# Side-chain replacements at a nanobody interface

The target was alpha-tocopherol transfer protein-like isoform X3 from Diabrotica.

Target sequence: MILPYNFTADEVISVGRTSRTNVEAVKSSLKICNESYVPKELPDELIVEFLLACENDVEFAKTTISVHYRLKKEEPLLFDNYSGINPEIKELFDIWSISTLPTRTKENYSIHYFRLESSDLKKFNSITVLRSALMVVDITLNNNPPDGFIVIVDLNLAGLRHLTKLKYDLIKKFFCFIQEALPMRLKAIHVLNNNFIVTQFFNLIKTFVKNEVFERVSIR

Starting nanobody, numbered sequentially: QVQLQESGGGLEQAGDSLRLSCAASGLPLSRYDMGWFRQAPGKEREFVAYIFQGSGATYYTNSVKGRFTISRDNAKNTVYLQMNSLKPEDTAVYYCARSKDARRARLPSGYDYWGQGTQVTVSS

Computed backbone of the complex, before any changes:
């Protein structure tokens, strides 16, 4: 089941954040796109979100849409749509908390808080953690789009054994999606209550995360 | 200590092909999006092509689509521009550049390091 949008494309256009001209240009490109995994039509609201994420550069938005659907096709275990909470994600929430702050920044950035609440490895699933972040993105995209988002994460309870359970190739694809395919703009990642293991994790991902994104990571 | 060095430019005839190389030292290109620009005499630098670091997706100015291909070889720390079906209007100094802001891929202000350029001249 796809959640309905809590805003309209016209609301965003009427306040000057994008234009009908830009939306129609993207729609036209979708109809003639030869890549089978790219839908021929998208909701106007989603097109608006891609345009805002791409600062109204229509050609960049077209490329971003293409990458978005290519990655979703390539890795359905990570990016596939689903209709609700499954048993794996329910079990994860015993040890992993997610909060979206009720108030956005004055720049209109949404703020999302994640915390590892327990060191219990039996409930830890790295794929499900990544999927939970993508759920937060989907929920945020159903509302009047922010101009960007900020992540606050506390992994203080992560240990060496959590590192050994990571699915490195999927983490790489996740960061590729966040960097290049997301219809929202990441503004910052704040890592709170750091420990040596969390530092080692970020050192490992540095090798495949592009520098412009890694520069937005702050570790405390 | 970061340096980008273009090579492979020269004099070609219309319809010919040419491959430009951009070798990097002092940085691993694998962590960056990269772009190519060109500048004809008396004109501003204009965007030619862009390659994303992660997905490898590419993005071109309209006048070169279907003729030019940007690619990268991370093992050689090198970015390429394959230029096919050359036209006299392709005559310019070609620059490779390291992106700092993918949202400004088409603007020189989106880049923080530039090569010295290589001349491509296409005669009729």

All structures and binding outcomes here are computed predictions, with no measurements behind them.

## CDR2 and the surface around target Phe60

The first variant, Gly54Ser + Tyr59Leu, was predicted to bind more tightly than the starting nanobody. In CDR2, Ser54 kept the backbone hydrogen bond to target Glu180 and added contact with target Cys176. Leu59 lay against target Phe60, as tyrosine had, and also reached target Thr63. Either added contact may have helped, and both replacements were carried forward in the parent sequence.

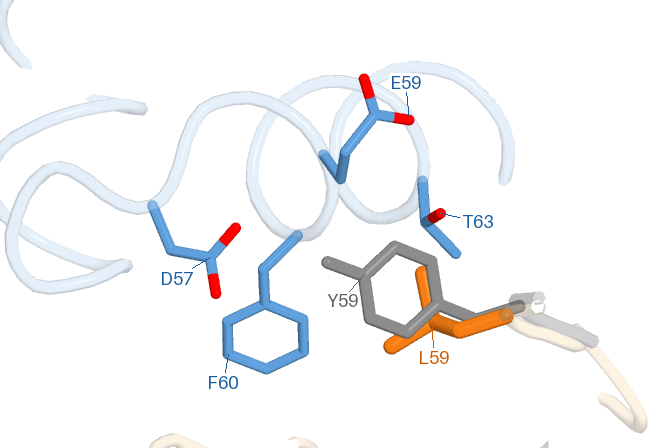
Tyr59Leu near target Phe60 and Thr63, with the old side chain gray, the new one orange and target residues blue. Dashes in these pictures mark polar contacts in a single prediction; only those that persist from model to model count as bonds in the text.

Leu59Lys gave a large predicted loss and was discarded. The complex could not be modelled reliably, but a charged side chain plausibly suited target Phe60 and Thr63 less well than leucine did.

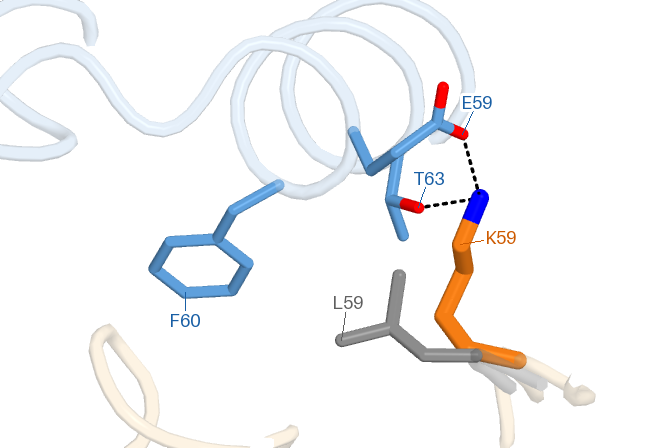
Leu59Lys beside target Glu59, Phe60 and Thr63.

Ser55Leu + Ser99Asp was expected to reduce affinity sharply and was not kept. In the parent sequence, Ser55 touched target Val67 and hydrogen-bonded to target Arg70 and Glu180, while Ser99 in CDR3 only grazed target Glu212. No dependable binding geometry emerged for the variant. Losing the hydroxyl at 55 or placing an acid near Glu212 could each have been responsible.

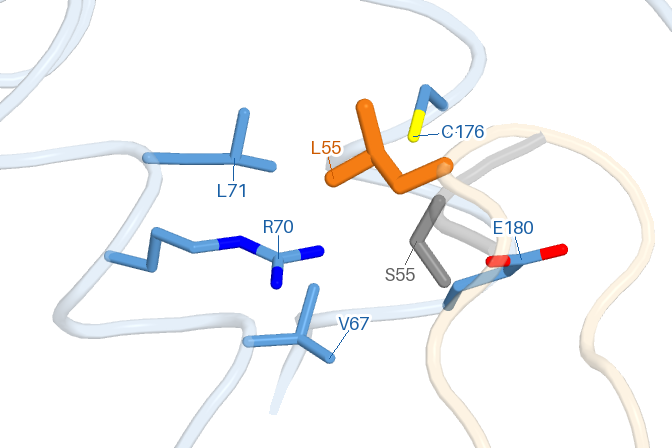
Ser55Leu among target Val67, Arg70 and Glu180.

## Contacts around target Lys210 and Glu212

Ala102Pro, in CDR3, was predicted to bind much more weakly, so alanine stayed. Proline gained contact with target Phe60 but lost the backbone hydrogen bond to target Glu212, and binder Gln53 lost its bond to target Gln179. Proline has no amide hydrogen to donate and restricts loop shape, which probably accounted for the cost.

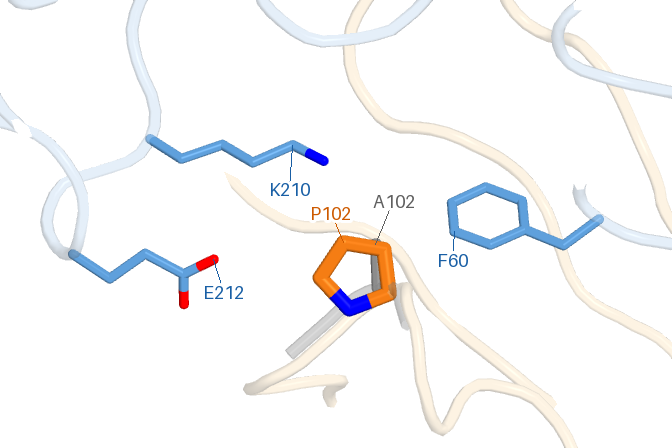
Ala102Pro with target Phe60, Lys210 and Glu212.

A large predicted loss followed Asp33Glu + Arg103Tyr, and neither replacement was retained. Glu33 in CDR1 preserved the salt bridge to target Lys210. Tyr103 in CDR3 kept arginine's contacts with target Glu55, Phe60 and Arg185 and added target Ala53 and Cys54. These local contacts did not explain the result, although elsewhere binder Arg31 and Gln53 lost contacts with target Lys206 and Gln179, respectively.

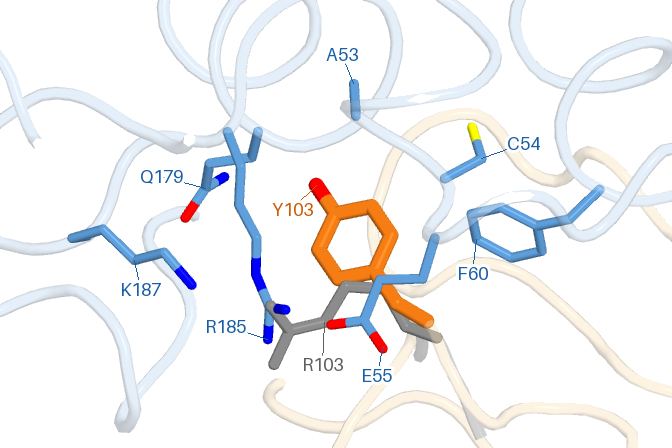
Arg103Tyr near target Ala53, Cys54, Glu55, Phe60 and Arg185.

Gln53Met, in CDR2, was expected to enhance affinity and entered the parent sequence. Glutamine had hydrogen-bonded to target Gln179 and the backbone of target Phe208. Methionine gave up those bonds, kept the backbone bond to target Glu180, and extended its packing from target Lys210 to Phe208 and Val209. Binder Arg31 also gained a bond to the backbone of that valine. A flexible nonpolar side chain apparently suited this partly hydrophobic patch better than an amide, which must shed water to make its bonds.

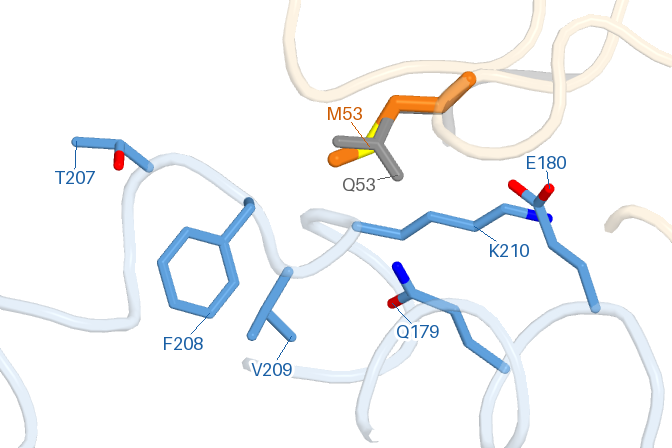
Gln53Met with target Gln179, Glu180, Phe208, Val209 and Lys210.

## CDR3 and the acidic loop at target Glu55 and Asp57

Arg103Lys + Arg106Glu was predicted to bind more weakly and was set aside. Lys103 still touched target Glu55 and Arg185 but no longer reached target Phe60. At 106, a salt bridge with target Asp57 became a pairing of like charges, and packing against target Glu59 disappeared. The charge reversal was a plausible cause, though it was not tested alone.

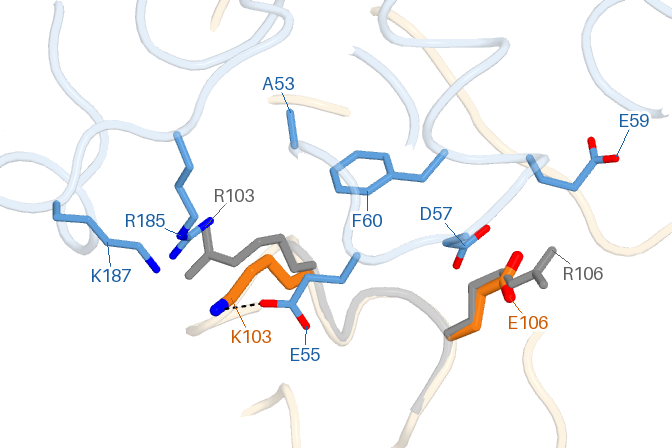
Arg103Lys + Arg106Glu near target Glu55, Asp57, Glu59, Phe60 and Arg185.

Arg103Gly produced a predicted loss, leaving the parent sequence unchanged. Arginine had rested against target Glu55, Phe60 and Arg185, which glycine scarcely reached. That packing seemed worth more than relief from the positive charge of Arg185, and glycine may also have loosened the loop.

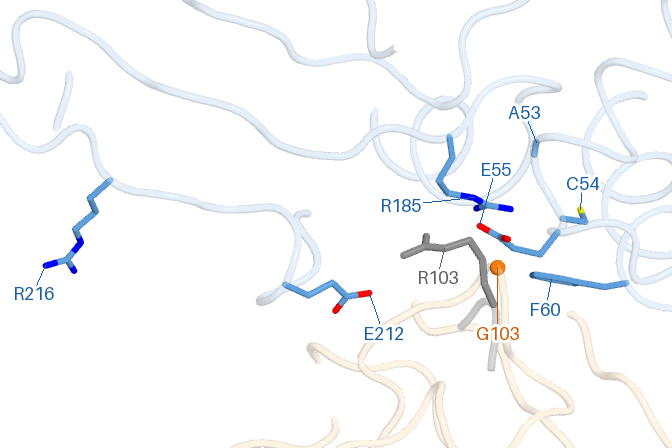
Arg103Gly beside target Glu55, Phe60 and Arg185.

Asp101Arg + Ala102Ser yielded a predicted gain, and both replacements were adopted. Asp101 had made a backbone hydrogen bond to target Glu212 but held a negative charge near that acid, whereas Arg101 formed a salt bridge with target Glu55. Ser102 kept its own backbone bond to Glu212 and exchanged contact with target Phe60 for a second bond to Glu212. Both changes suited the acidic surroundings, and this variant alone could not separate them.

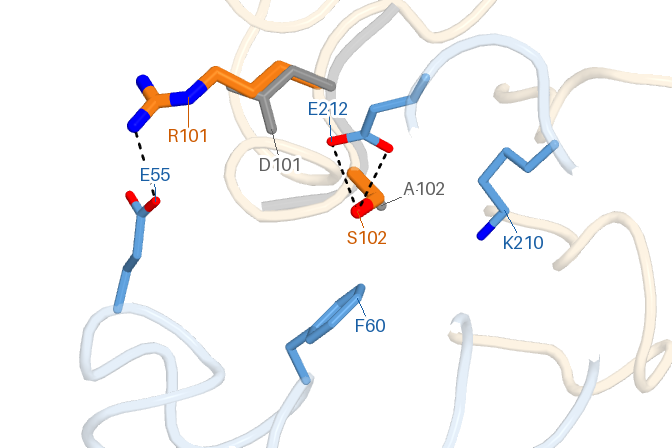
Asp101Arg + Ala102Ser with target Glu55, Phe60 and Glu212.

## The surface spanning target Phe60, Lys210 and Glu212

Asp33Val + Tyr50Lys was expected to reduce affinity greatly and was dropped. With no trustworthy model of the complex, the cause remained uncertain. Valine could not reproduce the salt bridge from Asp33 to target Lys210, and lysine put a charge at a CDR2 position that had lightly brushed target Phe60.

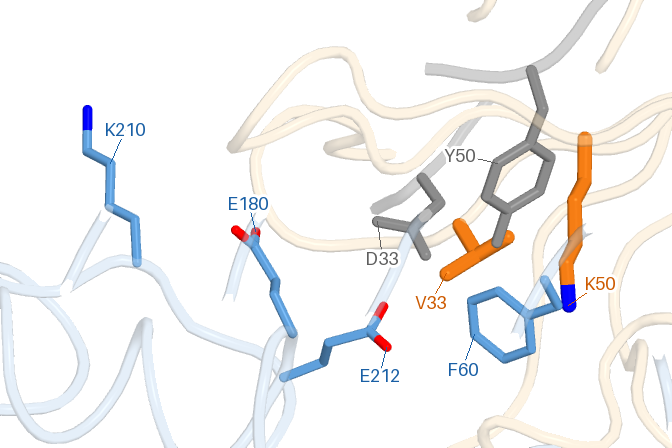
Asp33Val + Tyr50Lys near target Phe60, Glu180, Lys210 and Glu212.

The reversion Ser102Ala left predicted binding essentially unchanged, and the parent sequence kept serine. Alanine lost the side-chain hydrogen bond to target Glu212, retained the backbone bond and regained contact with target Phe60. The hydroxyl therefore appeared dispensable, pointing to Asp101Arg as the main source of the earlier predicted gain.

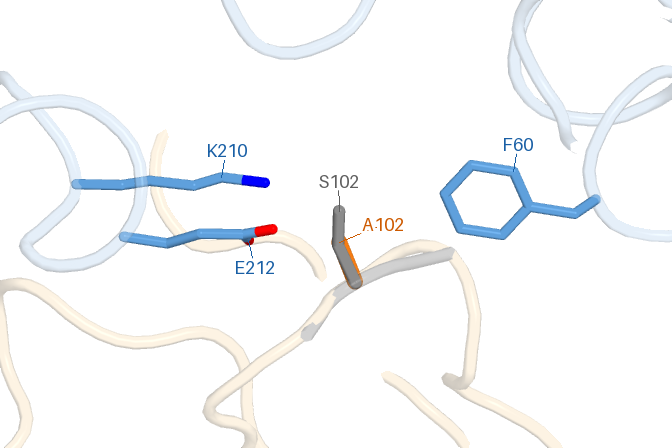
Ser102Ala beside target Phe60, Lys210 and Glu212.

Arg101Pro + Arg103Gln was predicted to bind more weakly and was not carried forward. Pro101 touched target Glu212 instead of pairing with target Glu55. Gln103 lost arginine's hydrogen bond to the backbone of target Ala53 and nearly all its packing, while binder Ser102 lost its backbone bond to Glu212. The cost may have been spread across these CDR3 contacts.

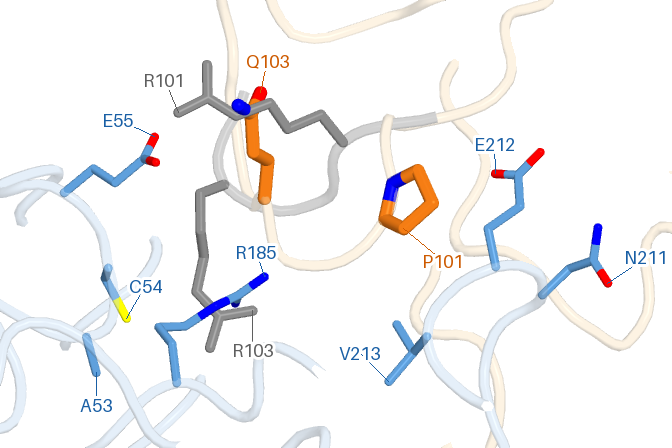
Arg101Pro + Arg103Gln with target Ala53, Glu55, Arg185 and Glu212.

## Contacts at target Asn211, Arg70 and Asp57

In CDR1, Arg31Leu + Tyr32Asn brought a large predicted loss and was rejected. Leu31 kept the backbone-to-backbone bond with target Asn211 and lay against target Thr207 and Phe208, but could not replace arginine's hydrogen bonds to the backbone of target Lys206 and Val209. The smaller Asn32 hardly reached Asn211, where tyrosine had packed. Either change could have weakened the hold on this stretch of the target.

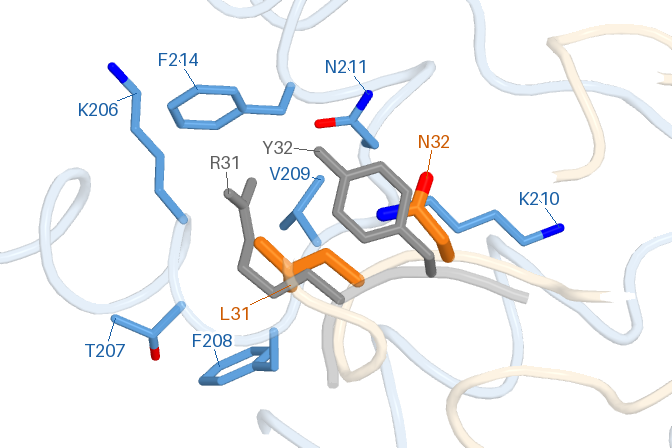
Arg31Leu + Tyr32Asn along target Lys206 through Asn211.

Ser55Asn + Gly56Arg, in CDR2, was predicted to bind far more weakly, and the parent sequence stood. Asn55 made no stable target contact, forfeiting serine's interactions with target Val67, Arg70 and Glu180. Where glycine had made little contact, Arg56 formed a salt bridge with target Glu74 and touched target Leu71 and Cys176. It also bonded to Arg70 through its backbone, while bringing a like charge close. These additions apparently could not offset the loss of serine, or carried a cost of their own.

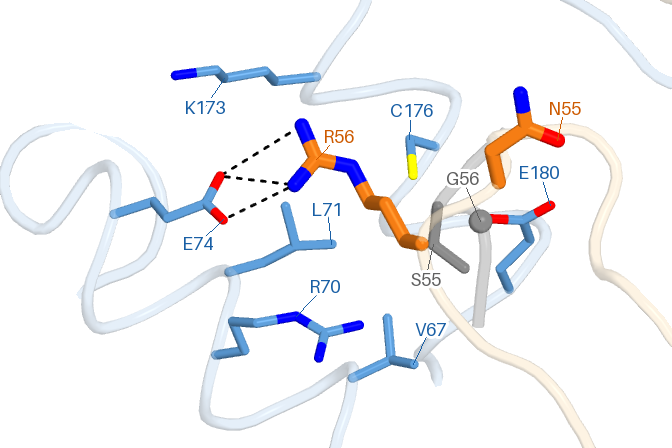
Ser55Asn + Gly56Arg among target Val67, Arg70, Leu71, Glu74, Cys176 and Glu180.

Arg106His, in CDR3, was expected to reduce affinity, so arginine remained. Arginine had packed against target Asp57 and Glu59 and formed a salt bridge with the former. Histidine, shorter and mostly neutral, made only marginal contact with either. Together with the earlier variant containing Glu106, this suggested a need for both reach and positive charge.

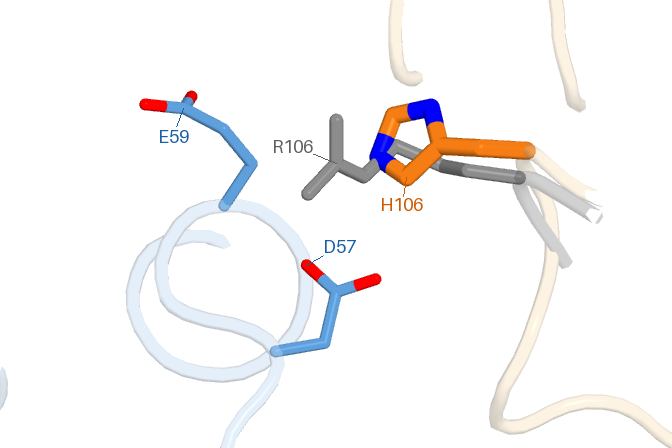
Arg106His beside target Asp57 and Glu59.

## The interface as a whole

The best design combined Gln53Met + Gly54Ser + Tyr59Leu + Asp101Arg + Ala102Ser. It was predicted to bind much more tightly than the starting nanobody, and its interface was modelled with confidence.

Final sequence: QVQLQESGGGLEQAGDSLRLSCAASGLPLSRYDMGWFRQAPGKEREFVAYIFMSSGATLYTNSVKGRFTISRDNAKNTVYLQMNSLKPEDTAVYYCARSKRSRRARLPSGYDYWGQGTQVTVSS

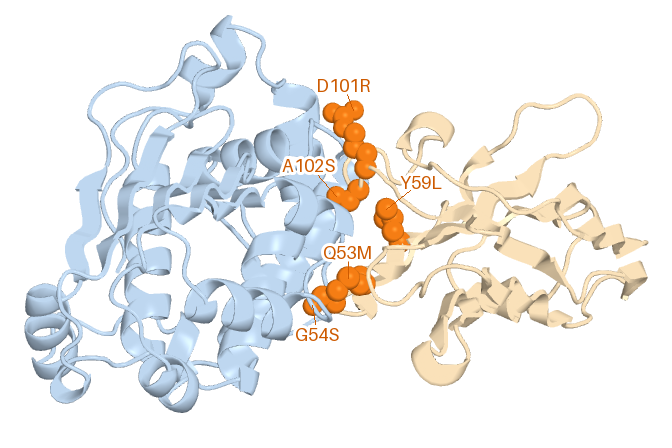
The final complex, with the target pale blue, the binder pale orange and side chains that differ from the start as orange spheres.

The predictions favored long, positive CDR3 side chains against the target's acidic loop: Arg101 paired with target Glu55, Arg106 paired with target Asp57, and Arg103 packed across target Cys54, Glu55, Phe60 and Arg185. Binder position 102 accepted alanine or serine, both able to bond through the backbone to target Glu212. In CDR2, the favored pattern was methionine at 53 against target Phe208 and Val209, small serines at 54 and 55 beside target Glu180, and leucine at 59 on target Phe60, alongside the unvaried binder Phe52. In CDR1, it retained Arg31 for bonds to the target backbone, Tyr32 against target Asn211 and Asp33 opposite target Lys210. Support for the CDR1 residues and for positions 54 and 55 came only from paired replacements.

The predictions argued against lysine at binder position 59, proline at 102, and shortening Arg103 or Arg106. Less directly, they also disfavored larger side chains at 55 and acids facing the target's own acidic residues.